# Editing a nanobody against a VapC9 PIN-like protein

The target is the VapC9 PIN-like domain-containing protein from a Thermoproteota archaeon.

Target sequence: MDELEMSRLLVLDSSVLFAIFEKDVPIDLSSIIDLVHPKRLVILSPCVEEIEGKMESGSLRERSIARSIIATIRKLGIDEEECELEVCDEAIISYCRGKRNVVVATLDNELKNRLLKEGIAVIYLRASKKPVLEEPQV

Starting nanobody, numbered sequentially along the chain: EVQLVESGGGLVQAGGSLRLSCAASGSNISLHRMRWYRQAPGKQRELVASISISGLTYYVDSVKGRFTISRDNAENTLYLQMNSLKPEDTAVYYCWDRKVSPGSPAYWGQGTQVTVSS

Folding the sequences together gives this model.
């Protein structure tokens, strides 16, 4: 089936969520959302488990940040998708493979490069700390 | 060490309801993601629902709006409330617990049979 109409899913890597909530980067989730205008926000189950791991075993600051991320997932209705893979990055690659209507937000350069090679659009930060949507080459 | 015992299966007419239970021992289910799987005759086992440590839930599309996963920490028991049952829900239902880190073996219950007649 050809899907010529843009109705995109925004897939969130845990790394970008931690960076936003730790205020390590000068961006927020709304600026990422506004770059794509997605019909849905998605987080994969292994990425949720990374956040929950910090909630259980992190420092007081890390636990507080992880709780805030979980609360935001609920408040914004970010859909959790189950993936049997155990590692967040691998789950993202597997989930997005073969899909034309997904965009991944991540701060991980290795994950970004792997996604672009798979034909998946990516939001990442340039050196200027500005979020950029990069479409894969045809 | 970890034991998972499912119960609550049975024969039910289409449109009916069942509540499955999974009593856990040797594991605190509030500390792990818990899942329900099912396996129909001649088919591969498939994920039905999961619940994360923080209570985020997932459902396969075929059961959304009909099934509800939950747990009771005081009884260390996982539940699957199954409403509006259809013949295609007929399967052996298994609960699943992965105790700790990636690469660790998962624990499975023995299963409980659910049969939905038209």
């Amino acid at each position: 089936m050809d899907e010529l109409e843009m109705s995109r899913l925004l897939v969130l890597d845990s790394s970008v969520l931690f960076a936003i909530f730790e205020k390590d980067v000068p961006i927020d989730l709304s600026s990422i959302i506004d770059l794509v205008h997605p019909k849905r926000l998605v987080i994969l189950s292994p990425c949720v488990e990374e956040i929950e791991g910090k909630m259980e075993s992190g420092s007081l600051r890390e636990r507080s940040i992880a709780r805030s991320i979980i609360a935001t997932i609920r408040k914004l209705g970010i859909d959790e998708e189950e993936c049997e893979l155990e590692v967040c990055d691998e789950a993202i690659i597997s989930y997005c493979r073969g899909k034309r209507n997904v965009v991944v937000a991540t701060l991980d350069n290795e994950l970004k490069n792997r996604l672009l090679k798979e034909g998946i659009a990516v939001i990442y930060l340039r050196a200027s700390k500005k979020p950029v949507l990069e479409e894969p080459q045809v | 060490e970890v034991q998972l015992v499912e119960s609550g299966g049975g024969l039910v007419q289409a449109g009916g309801s069942l509540r499955l239970s999974c009593a856990a021992s040797g594991s605190n289910i509030s500390l792990h993601r818990m899942r329900w799987y099912r396996q129909a005759p001649g088919k591969q086992r498939e994920l039905v629902a999961s619940i994360s440590i923080s209570g985020l839930t997932y459902y396969v599309d075929s059961v959304k709006g009909r099934f509800t996963i939950s747990r009771d920490n005081a009884e260390n028991t996982l539940y699957l409330q199954m409403n509006s049952l259809k013949p295609e829900d007929t399967a052996v239902y298994y609960c699943w617990d992965r105790k700790v880190s990636p690469g660790s073996p998962a624990y499975w219950g023995q299963g409980t049979q659910v049969t939905v007649s038209s």

Every structure and binding outcome here is a computed prediction, not a measurement.

## p.Arg33Leu

With p.Arg33Leu, predicted association is strongly disfavored relative to the starting design, which remains the template (the best design so far). In the binder's CDR1 loop, Arg33 forms salt bridges with target Glu49, Glu80 and Glu82. Leucine cannot pair with these acids, which probably explains why the candidate has no reliable bound structure.

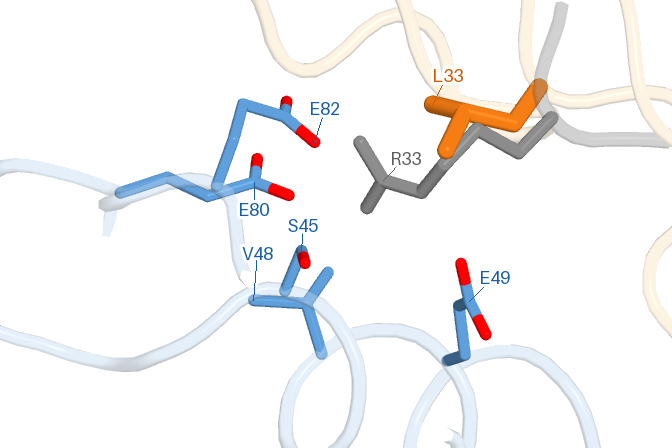
The p.Arg33Leu site, with the old side chain gray, the new one orange, and target residues including Glu49, Glu80 and Glu82 blue. Dashes in these pictures mark polar contacts in a single prediction; the description keeps to bonds found in a majority of the models.

## p.Tyr58Arg

The next edit is p.Tyr58Arg, and the predicted outcome is a steep decline in binding. Tyr58 in CDR2 rests against target Glu81 and Glu82, whereas the arginine candidate cannot be placed with confidence. Even beside two acids, a broad ring seems more useful here than a positive charge.

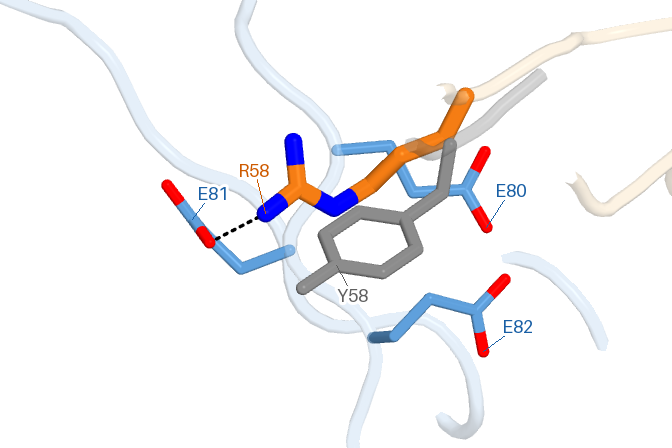
The p.Tyr58Arg site with target Glu80, Glu81 and Glu82.

## p.Ser54Asp

Given p.Ser54Asp, binding is expected to diminish. Ser54 in CDR2 hydrogen-bonds to target Glu52 and makes backbone hydrogen bonds with Glu52 and Arg74. Aspartate gains a salt bridge to Arg74 but brings negative charge close to Glu52. The binder shifts, forming new salt bridges elsewhere while losing some contacts with target Glu82 and Glu84. Repulsion may outweigh the gains.

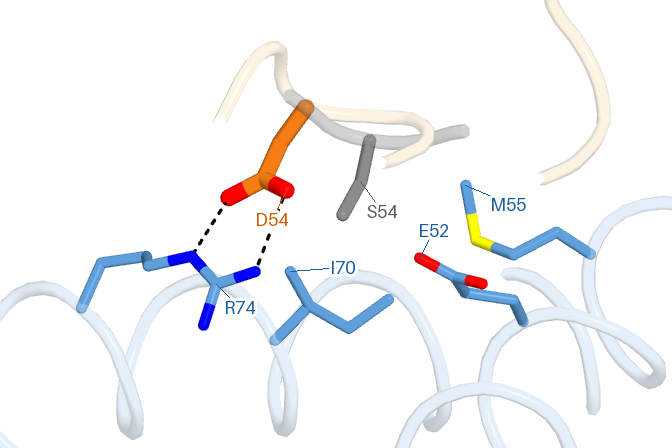
The p.Ser54Asp site with target Glu52, Ile70 and Arg74.

## p.Ser104Ala

Should the binder carry p.Ser104Ala, its affinity is predicted to rise, so this candidate becomes the template. Neither residue at this CDR3 position touches the target steadily, and binder Pro102 loses its contact with target Glu86. The contacts do not explain the gain.

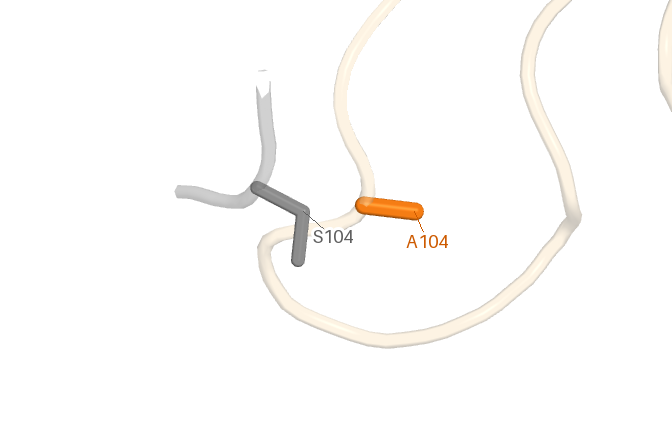
The p.Ser104Ala site, with no target residue near enough to draw.

## p.Arg33Ser/p.Val100His

With p.Arg33Ser/p.Val100His introduced, computed affinity falls sharply, and no dependable complex emerges. Serine removes the charge that engages three target glutamates, while histidine replaces a CDR3 valine lying against target Glu49. Losing Arg33 is a likely cause, though the two effects cannot be separated.

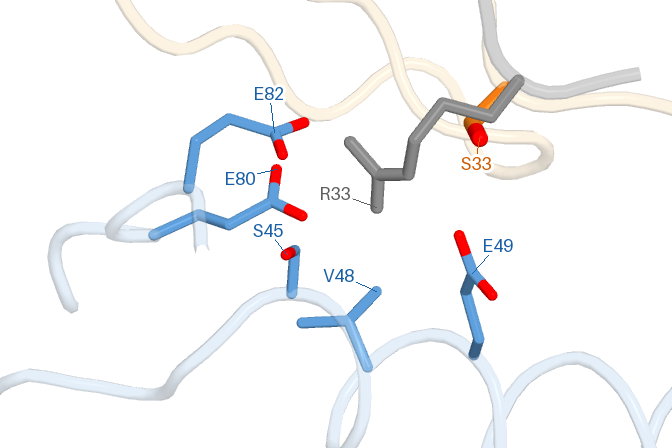
The p.Arg33Ser edit laid onto the template's pose, with target Glu49, Glu80 and Glu82.

## p.Val100Ile

As a variant of the template, p.Val100Ile is a stronger predicted binder, and the edit is kept. Valine touches only target Glu49, while isoleucine also reaches Glu52, and binder Arg33 now nestles against Glu49 too. Glutamate has a nonpolar stem beneath its charged tip, and one extra carbon plausibly fits those stems better.

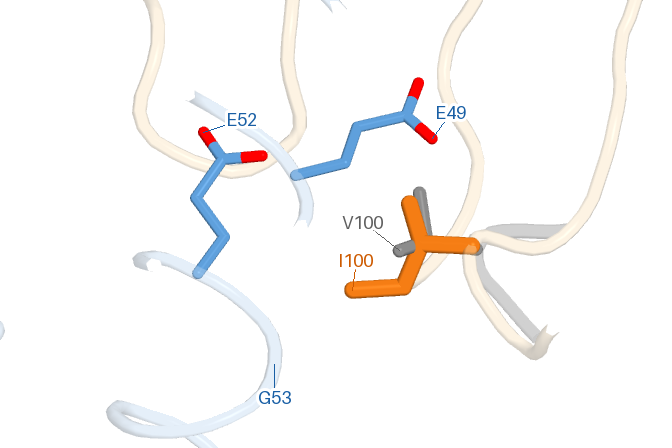
The p.Val100Ile site with target Glu49, Glu52 and Gly53.

## p.Leu31Tyr

For the binder carrying p.Leu31Tyr, modelled association is on par with the template, so leucine stays. Both side chains lean on target Glu56 from CDR1. The ring finds no new partner, and binder Arg33 loses its packing against target Glu49.

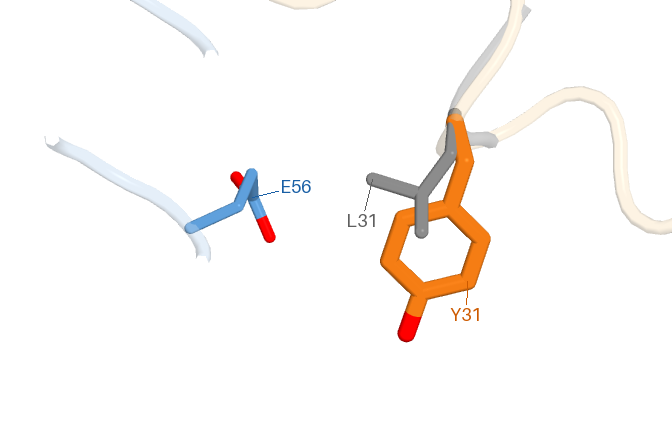
The p.Leu31Tyr site with target Glu56.

## p.Met34Leu/p.Tyr58Trp

Two edits come together in p.Met34Leu/p.Tyr58Trp. The predicted outcome is an improvement, and both join the template. Position 34 in CDR1 has no steady target contact before or after, while Trp58 covers target Glu81 and Glu82 as tyrosine does. A larger ring may pack better, or leucine may settle the loop from within, but neither edit is tested alone.

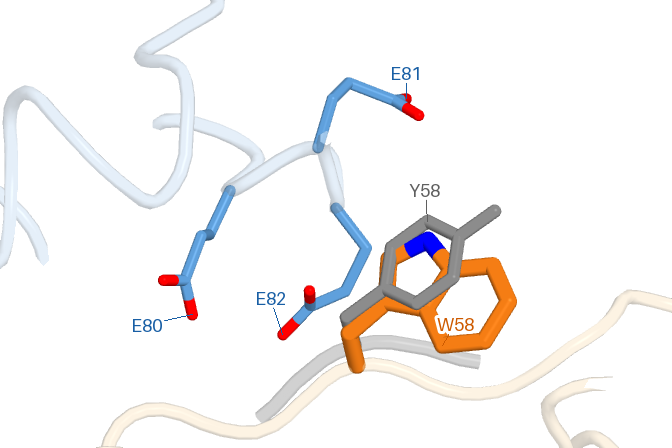
The p.Tyr58Trp site with target Glu80, Glu81 and Glu82.

## p.Leu56Val

Given p.Leu56Val, expected binding is greatly diminished. Leu56 in CDR2 sits against target Val48, Ile73 and Arg74, a partly hydrophobic patch on an acidic surface. Valine loses all three and touches Glu80 instead. It is also nonpolar, but apparently too short to fill the patch.

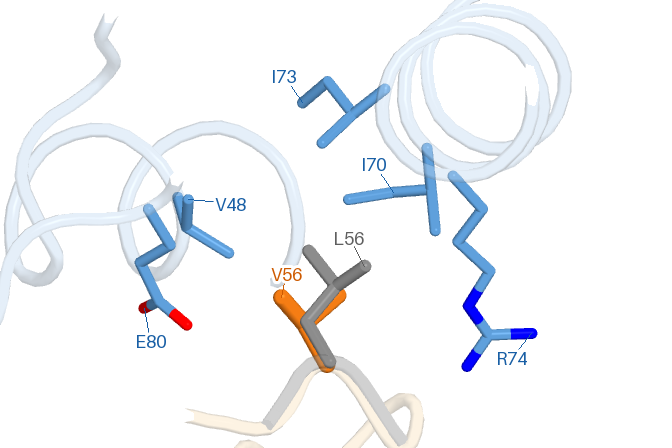
The p.Leu56Val site with target Val48, Ile73, Arg74 and Glu80.

## p.Arg35Leu

Should the binder carry p.Arg35Leu, its predicted affinity drops steeply. Arg35 in CDR1 forms a salt bridge with target Glu82, which leucine only grazes. Binder Arg98 picks up a bridge to Glu82, but packing against target Glu56 and Glu86 is lost. The replacement bridge seems a poor substitute.

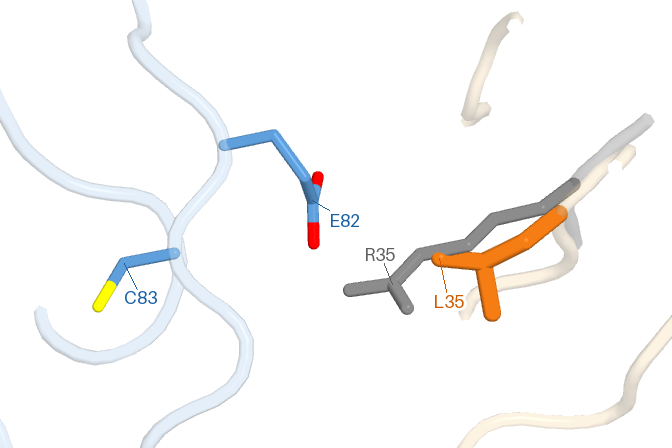
The p.Arg35Leu site with target Glu82 and Cys83.

## p.Leu31His/p.Arg35Ile

With p.Leu31His/p.Arg35Ile introduced, computed affinity falls. His31 hydrogen-bonds to target Glu56, but Ile35 scarcely reaches Glu82. Binder Arg98 again bridges to Glu82, while Ile100 loses its hold on target Glu49 and Glu52. The decline fits a need for charge at position 35, though either edit could explain why it is milder than with p.Arg35Leu.

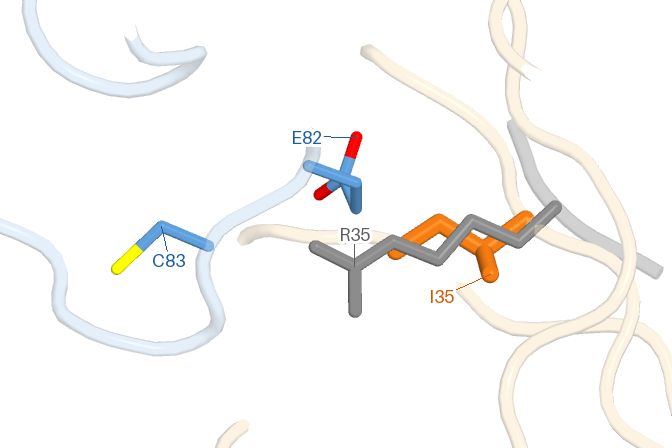
The p.Arg35Ile site with target Glu82 and Cys83.

## p.Ile100Tyr

Compared with the template, p.Ile100Tyr is a weaker predicted binder. Tyrosine keeps the contact with target Glu49 but trades Glu52 for Gly53. A long, flat ring appears to suit this spot less well than compact isoleucine.

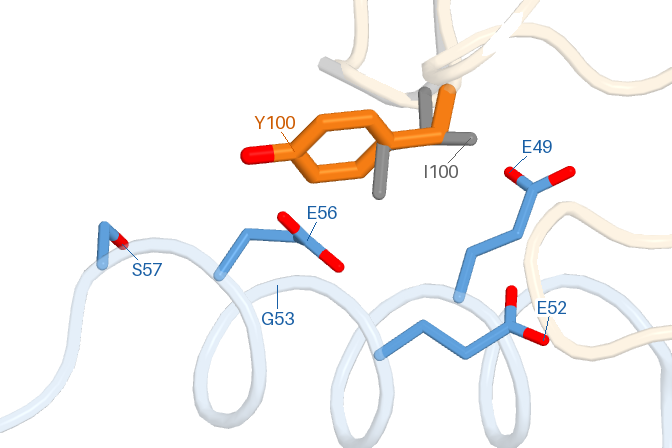
The p.Ile100Tyr site with target Glu49, Glu52 and Gly53.

## p.Ser50Gln/p.Ser52His

For the binder carrying p.Ser50Gln/p.Ser52His, predicted association is heavily disfavored. In the template's CDR2, Ser50 hydrogen-bonds to target Glu82 and Ser52 to target Glu52. The candidate has no convincing bound arrangement. Both replacements are bulkier, so crowding at either position is a plausible cause.

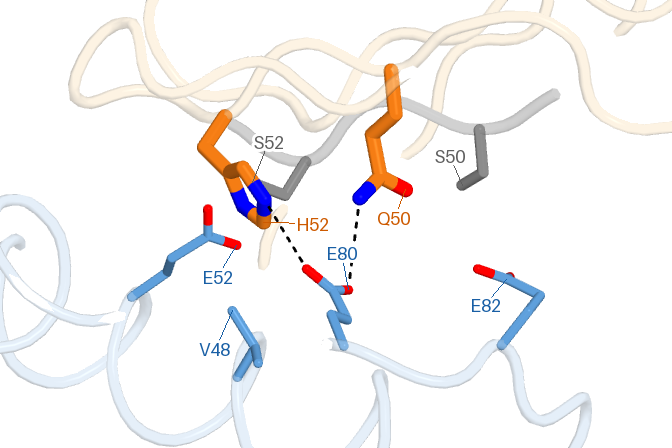
The p.Ser50Gln/p.Ser52His sites with target Val48, Glu52, Glu80 and Glu82.

## p.Ser52Gly/p.Gly55Tyr

The binder next receives p.Ser52Gly/p.Gly55Tyr. Predicted binding is essentially unchanged, and neither edit is kept. Gly52 gives up the hydrogen bond to target Glu52, and Tyr55, like the glycine it replaces, only brushes target Arg74. Binder Arg35 gains a hydrogen bond to the backbone of target Cys83, which may offset the loss.

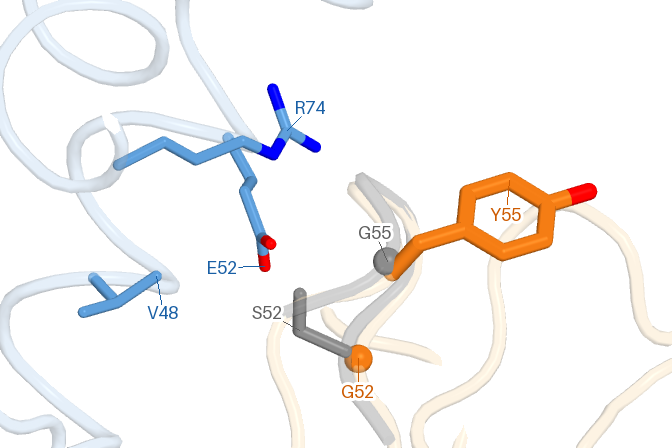
The p.Ser52Gly/p.Gly55Tyr sites with target Val48, Glu52 and Arg74.

## p.Ser50Gly

Given p.Ser50Gly, expected binding is about the same, and the template stands. The hydrogen bond to target Glu82 disappears, while binder Arg35 again finds the backbone of target Cys83. Small size may matter more here than the serine hydroxyl.

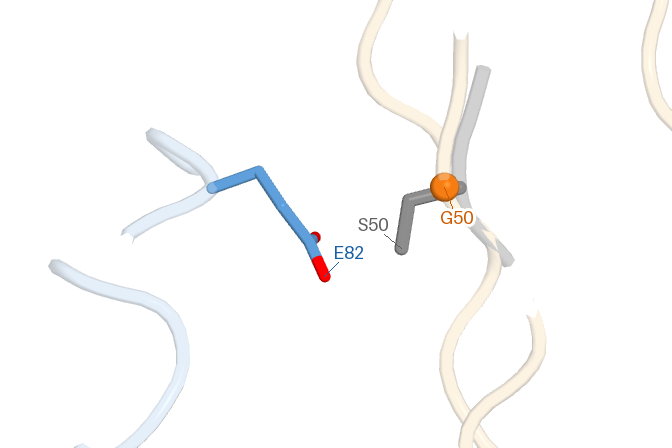
The p.Ser50Gly site with target Glu82.

## p.Arg35Glu/p.Ser54Ala

Should the binder carry p.Arg35Glu/p.Ser54Ala, its affinity is predicted to plunge, with no trustworthy placement on the target. Glu35 would face target Glu82 with a like charge, and Ala54 lacks the hydroxyl that bonds to target Glu52. Repulsion is a likely contributor, although neither edit is isolated.

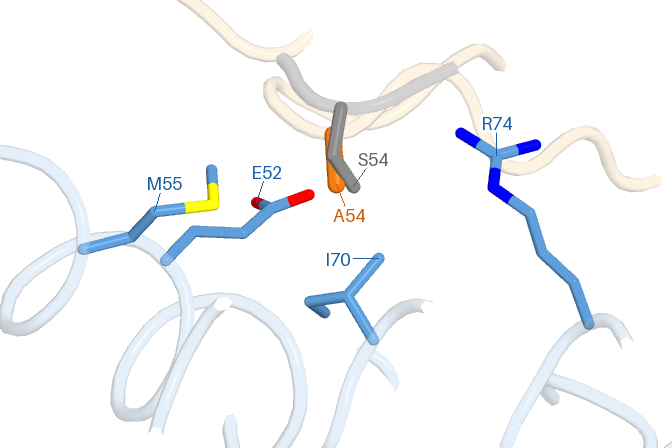
The p.Ser54Ala edit laid onto the template's pose, with target Glu52, Ile70 and Arg74.

## p.Ile100Lys

With p.Ile100Lys introduced, modelled affinity falls. Isoleucine packs against target Glu49 and Glu52, but lysine merely skims them and forms no salt bridge. Binder Leu31, Arg33 and Ile53 also lose packing contacts. As with tyrosine at this position, the cost seems to be a poorer fit.

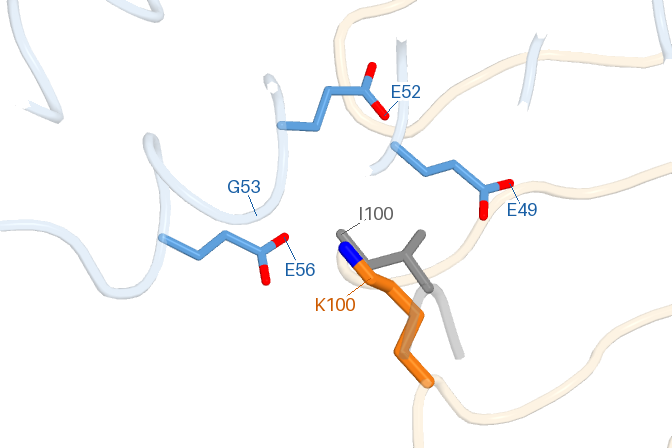
The p.Ile100Lys site with target Glu49, Glu52, Gly53 and Glu56.

## The final design: p.Met34Leu/p.Tyr58Trp/p.Val100Ile/p.Ser104Ala

The best design carries these four edits. Its interface is modelled with confidence, and it is predicted to bind far better than the starting nanobody.

Final sequence: EVQLVESGGGLVQAGGSLRLSCAASGSNISLHRLRWYRQAPGKQRELVASISISGLTWYVDSVKGRFTISRDNAENTLYLQMNSLKPEDTAVYYCWDRKISPGAPAYWGQGTQVTVSS

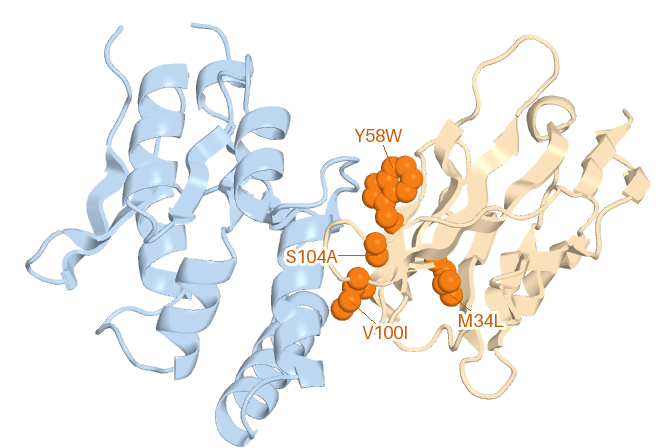
The final complex, with the target pale blue, the binder pale orange and the edited side chains as orange spheres.

## What this target wants from a binder

The predictions favor well-placed arginines against this glutamate-rich surface. Binder Arg33 pairs with target Glu49, Glu80 and Glu82, and Arg35 with Glu82, and every candidate lacking either fares worse. Binder Arg98 bridges target Glu49 and Glu86, though it is never edited.

Around those charges, the predictions favor a close fit. That means leucine at binder position 56 for the target's Val48 and Ile73 patch, an aromatic ring at 58 over Glu81 and Glu82, and isoleucine at 100 against Glu49 and Glu52. Small residues appear to suit binder positions 50 and 52, as serine does 54, while 31 tolerates tyrosine. Alanine is favored at 104 without a clear structural reason.

The edits to avoid are those that shorten Leu56, enlarge positions 50 and 52 together, or put acids beside the target's glutamates. Positive charge is no general remedy either, since arginine at 58 and lysine at 100 both weaken predicted binding.